Mutational analysis of a nanobody designed against a DNA ligase BRCT domain

The target was the BRCT domain of DNA ligase from Vesicomyosocius okutanii subsp. Calyptogena okutanii.

Target sequence: DKRIVFTGKMNCPRNEMKKHAKLVGIKVSTTISTKIDYLVIGSRVGQKKIQNAEKLGVVVMTEADYLSKITM

Starting nanobody, numbered sequentially along the chain: EVQLVESGGRLVRTGGSLRLSCAASGRTSNIFLMGWFRQAPGKEREVVAAILPPVGTMWHADFVKGRFTISRDNAKNTVYLQMNSLKPEDTAVYYCAAVRLSGTKTAPLRYWGQGTQVTVSS

However plausible they appear, all structures and binding effects described here were predicted, not measured.

The first variant combined L52Y in CDR2 with L101V and R110D in CDR3. Originally, L52 lay against target H20 and L101 against target L23, while R110 hydrogen-bonded to the backbone of target I70 and T71 and rested on T71 and M72. Computed binding went down sharply. No reliable pose emerged, and the loss could not be assigned to any one mutation.

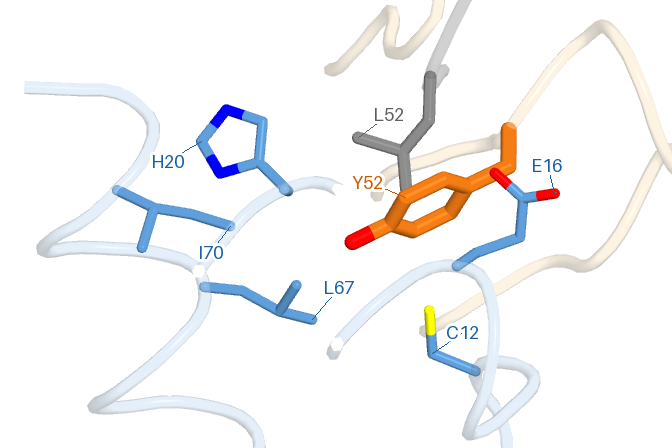
L52Y near target C12, E16, H20, L67 and I70, with the old side chain gray, the new one orange and target residues blue. Each close-up shows one of several predicted models, with close polar atoms joined by dashes; some don't hold up in repeat predictions, and the text doesn't count them.

W59S replaced a CDR2 tryptophan that covered target N11, E63, A64 and L67 and hydrogen-bonded to E63. The predicted effect was negative. The binder's placement became uncertain, probably because serine cannot fill the space of an indole ring.

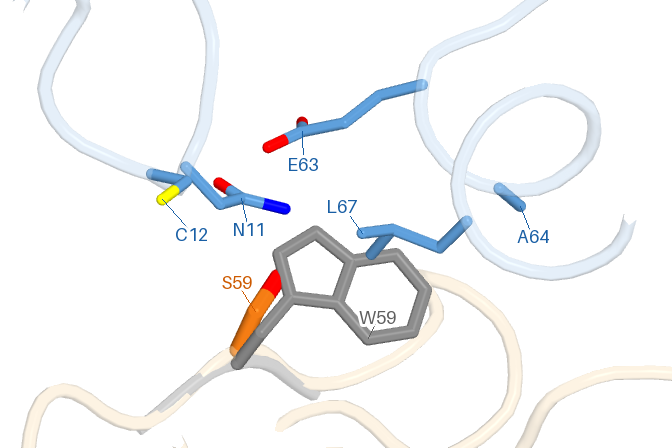
W59S overlaid on the earlier pose, with target N11, C12, E63, A64 and L67.

T57P, L101D and R110Q were made together. T57 in CDR2 had grazed target C12, P13 and E16, L101 had met target L23, and R110 had engaged target I70 to M72. The predicted effect was strongly negative, with no dependable pose. Putting a charge beside a leucine or removing the arginine's hydrogen bonds may have contributed, but neither was tested alone.

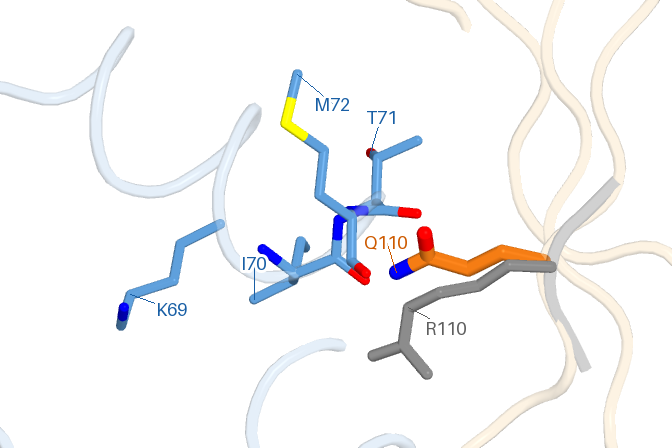
R110Q overlaid on the earlier pose, with target K69, I70, T71 and M72.

L52E put an acid in place of the leucine beside target H20. Computed binding went down, and the complex could not be modelled with confidence. A carboxylate is costly to remove from water, which may make it a poor substitute at a packing position.

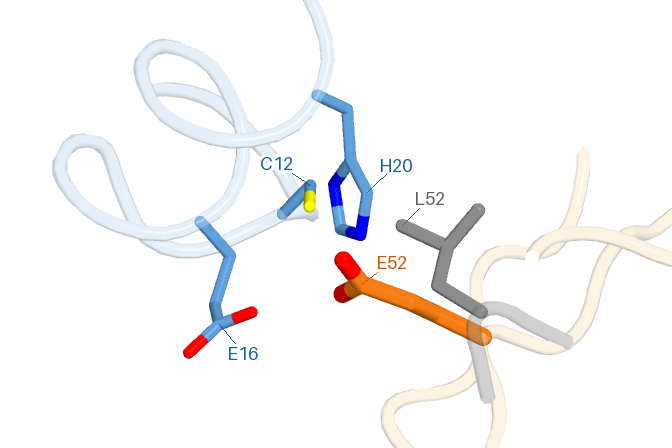
L52E overlaid on the earlier pose, with target C12, E16 and H20.

T57S removed a methyl group from the threonine that skimmed target C12, P13 and E16. Computed binding went up substantially, and this variant became the working design. S57 packed against target E16 and hydrogen-bonded to it. Binder W59 also reached target C12 and the backbone of binder H60 bonded to target N11, although binder F32 lost target L23. The unbranched side chain probably let the hydroxyl face the carboxylate and the neighbouring residues settle closer.

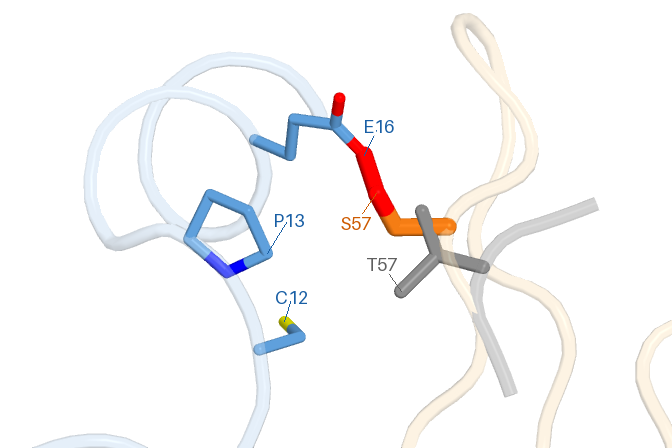
T57S beside target C12, P13 and E16.

P53I exchanged a CDR2 proline that rested on the target helix at H20 and L23. The mutation had a large negative predicted effect. Isoleucine only brushed those residues, and its branching close to the backbone may have fitted the loop poorly.

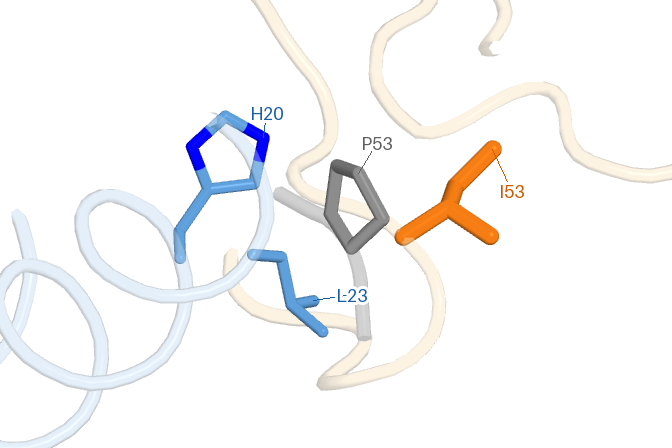
P53I with target H20 and L23.

L52V shortened the side chain lying against target H20. Computed binding went down steeply, leaving no trustworthy pose. Since valine is also hydrophobic, this result and L52E suggested that the site needed leucine's reach and shape as well as its nonpolar character.

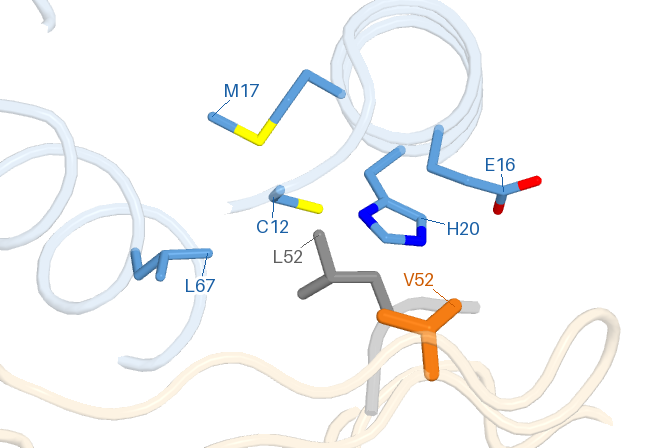
L52V among target C12, E16, M17, H20 and L67.

L52V was then combined with P53V and V55Q, altering CDR2 residues that touched target H20, H20 and L23, and E16, respectively. The predicted effect was strongly negative, and the pose was again unresolved. L52V alone had caused a large loss, so little could be inferred about the other mutations.

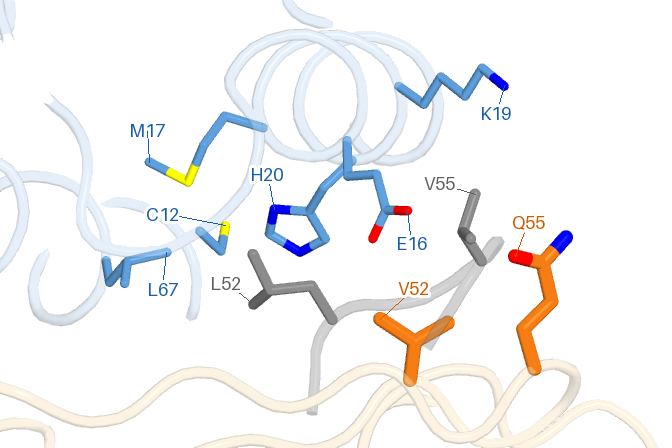
L52V and V55Q overlaid on the earlier pose, with target residues including E16, K19 and H20.

G56F added an aromatic ring at a CDR2 position with no persistent target contact. Computed binding stayed about the same, and glycine was retained. Phenylalanine found no lasting partner either, suggesting that the ring lay outside the interface.

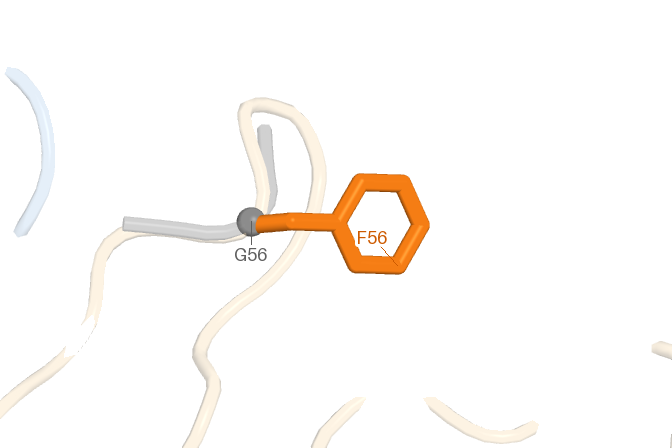
G56F, with no target residue near enough to be drawn.

S57R placed a positive charge where serine had hydrogen-bonded to target E16. Computed binding went down markedly. Instead of pairing with E16, arginine bonded to the backbone of target N11 and lay along N11, C12 and P13. Binder H60 and D62 lost their hydrogen bonds to N11, and binder W59 lost C12. The long side chain appeared to displace its neighbours from this target loop.

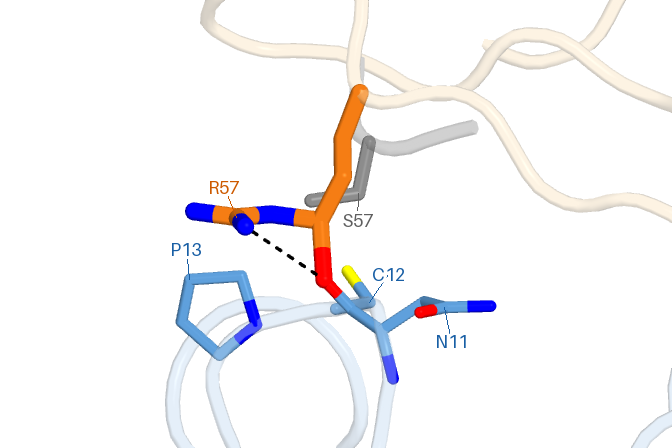
S57R with target N11, C12 and P13, the old binder overlaid on the new pose.

S57H substituted an imidazole for the same serine at target E16. Here too the predicted effect was strongly negative. Histidine bonded to the backbone of target N11 and touched C12 and P13. Binder F32, L52 and P54 gained contacts, but W59 lost target N11 and C12, and the H60 backbone bond disappeared. Taken with threonine and arginine, this implied that position 57 best accommodated a very small hydrogen-bond donor.

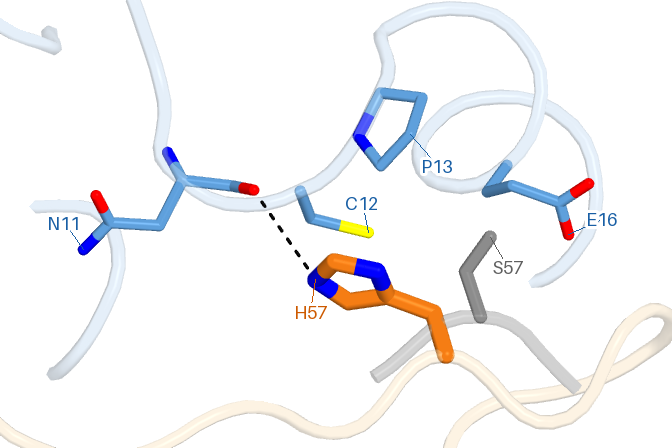
S57H beside target N11, C12, P13 and E16.

P54Y, V55R and M58R were introduced together in CDR2. P54 had contacted target K19 and L23, V55 had rested on target E16, and M58 had grazed target N11 and C12. Computed binding went down by a wide margin. Y54 met E16 and K19, R55 made only slight contact with E16, and R58 had no stable partner. Lost nonpolar packing may have mattered, although the mutations were not separated.

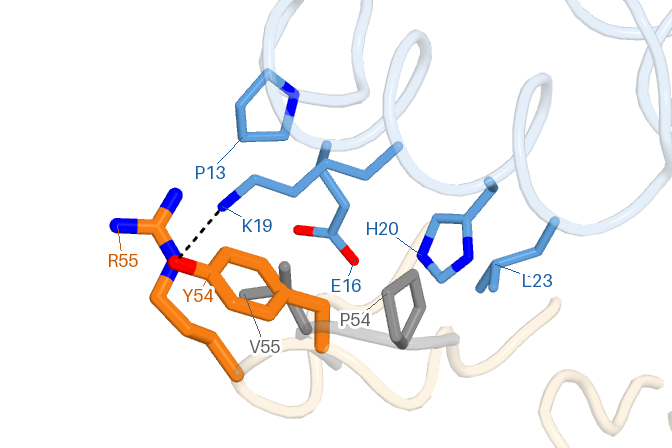
P54Y and V55R with target P13, E16, K19, H20 and L23.

W59H reduced the ring system that spanned target N11, C12, E63, A64 and L67. The predicted effect was large and negative. Histidine still packed on the helical residues E63, A64 and L67, but lost the loop residues N11 and C12 and the hydrogen bond to E63. Binder D62 also released N11, while F32 regained target L23. The smaller ring seemed unable to bridge loop and helix.

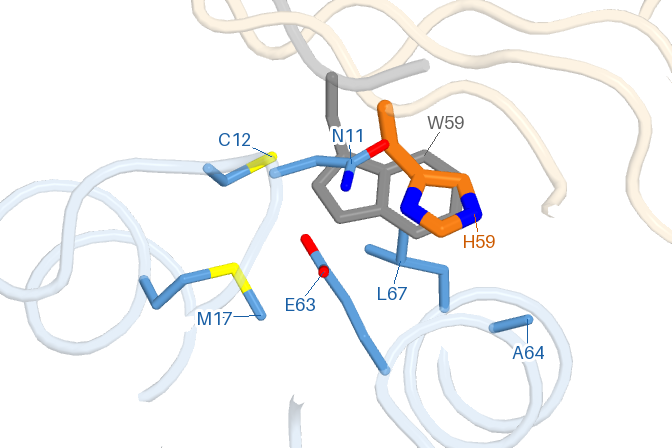
W59H among target N11, C12, M17, E63, A64 and L67.

W59Y put a phenol in place of that bridging indole, the hydrogen-bond donor to target E63. Computed binding went down sharply. Tyrosine preserved most of the packing but lost target C12 and the bond to E63, and binder S57 no longer bonded to target E16. Aromatic character alone was apparently insufficient without tryptophan's shape and donor geometry.

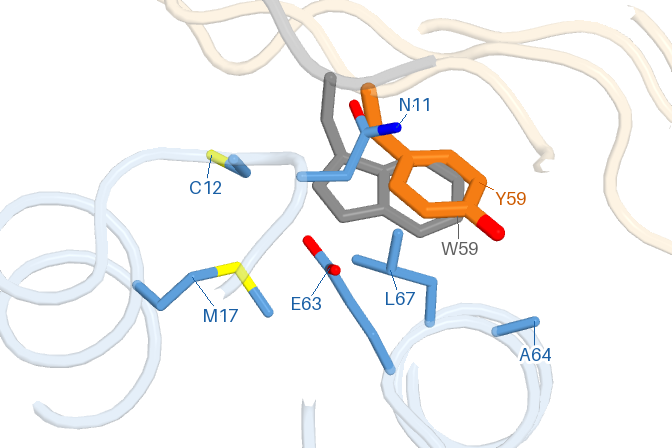
W59Y with target N11, C12, M17, E63, A64 and L67.

P53Y replaced the proline lying on target H20 and L23. The predicted effect was positive, and the mutation joined S57 in the working design. Tyrosine touched those residues only lightly, as isoleucine had, so the local contacts did not explain the opposite outcomes. A new hydrogen bond from binder R110 to the backbone of target M72 hinted at a favourable shift in the overall pose.

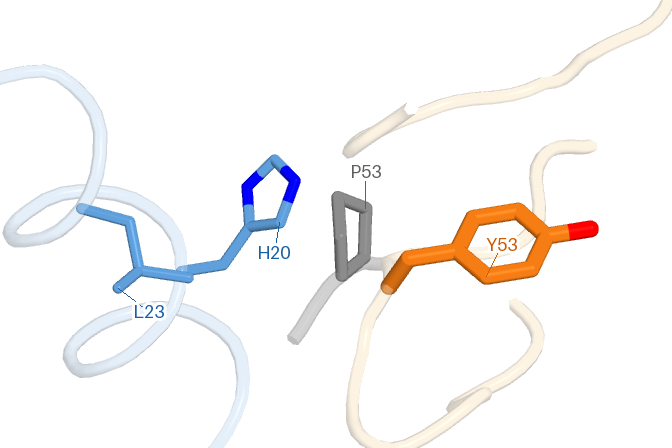
P53Y beside target H20 and L23.

M58T was combined with the CDR3 mutations S102K and P108L. M58 had brushed target N11 and C12, S102 had no regular contact, and P108 by now only skimmed target V24. Computed binding went up, and all three were carried forward. L108 packed against V24, whereas T58 and K102 remained peripheral. Binder F32 gained target L23 and I70, while binder L33 lost I70 and R110 lost its bond to target T71. Better hydrophobic packing around V24 was a plausible cause, but no variant isolated it.

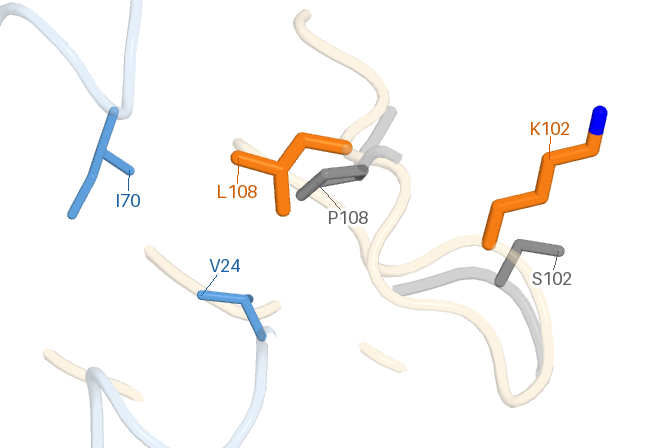
P108L and S102K with target V24 and I70.

W59M substituted a flexible chain for the tryptophan linking target N11 and C12 with E63, A64 and L67. A strongly negative predicted effect followed. Methionine reached only the helical residues, binder H60 lost its bond to N11, and F32 lost target L23 and I70. New contacts from binder V47, V55 and R110 did not compensate. Like histidine and tyrosine, methionine missed C12 and the E63 hydrogen bond, which probably explained their shared outcome.

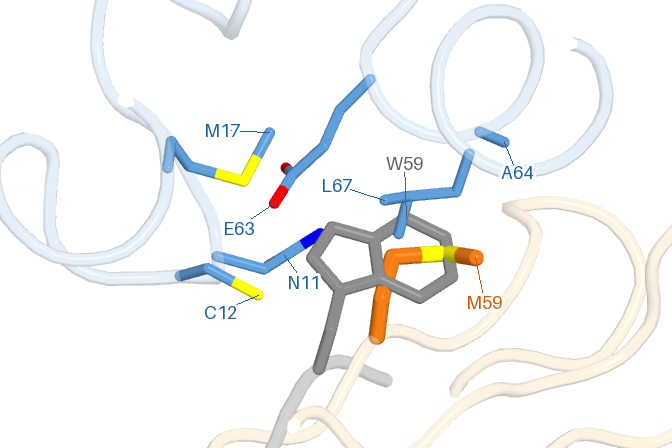
W59M among target N11, C12, M17, E63, A64 and L67.

T58I made the residue at the fringe of target N11 and C12 more hydrophobic. The predicted effect was essentially neutral, and the working design kept threonine. Isoleucine made the same marginal contacts, consistent with a minor role for this side chain.

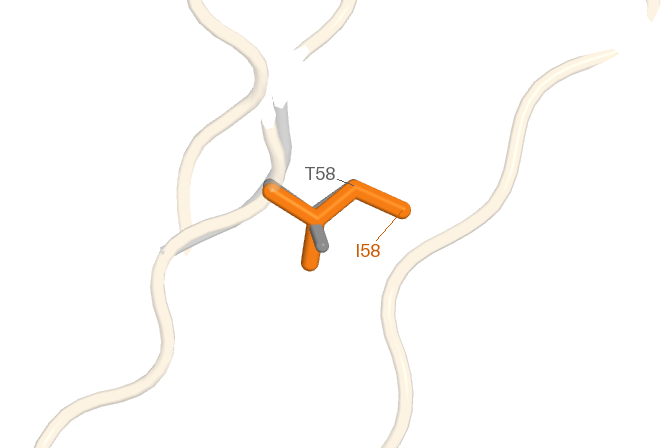
T58I, with no target residue close enough to be shown.

The best design overall carried P53Y, T57S, M58T, S102K and P108L. Its computed binding was far above that of the starting nanobody, and its interface was predicted with confidence.

Final sequence: EVQLVESGGRLVRTGGSLRLSCAASGRTSNIFLMGWFRQAPGKEREVVAAILYPVGSTWHADFVKGRFTISRDNAKNTVYLQMNSLKPEDTAVYYCAAVRLKGTKTALLRYWGQGTQVTVSS

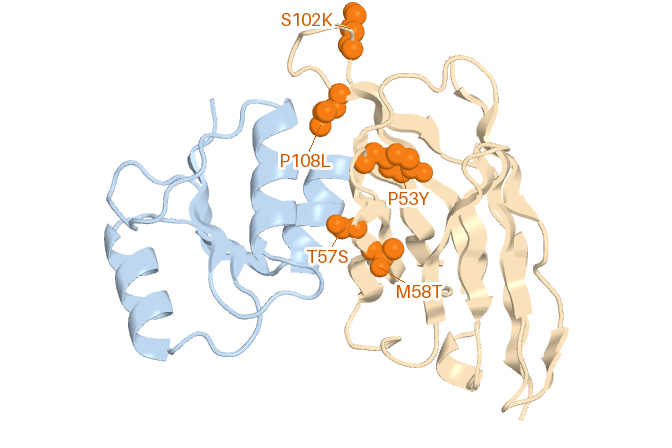
The final complex, with the target pale blue, the binder pale orange and side chains that differ from the start as orange spheres.

The predictions favoured a binder anchored through CDR2 by tryptophan at 59, bridging the target's N11–C12 loop and the helix bearing E63; serine at 57, hydrogen-bonded to target E16; and leucine at 52, against target M17 and H20. Around this core, the final model placed hydrophobic F32 and L108 on target V24, and binder F37, R45, V99 and W112 around target T71 and M72. Binder R110 bonded to the target's C-terminal backbone, and H60 and D62 to target N11, although none of these supporting positions was mutated alone. Tyrosine was preferred at 53, while 56 and 58 tolerated the single mutations tried. The predictions argued against replacing W59, enlarging S57, shortening or charging L52, putting isoleucine at 53, and adding arginine simply because target E16 lay nearby.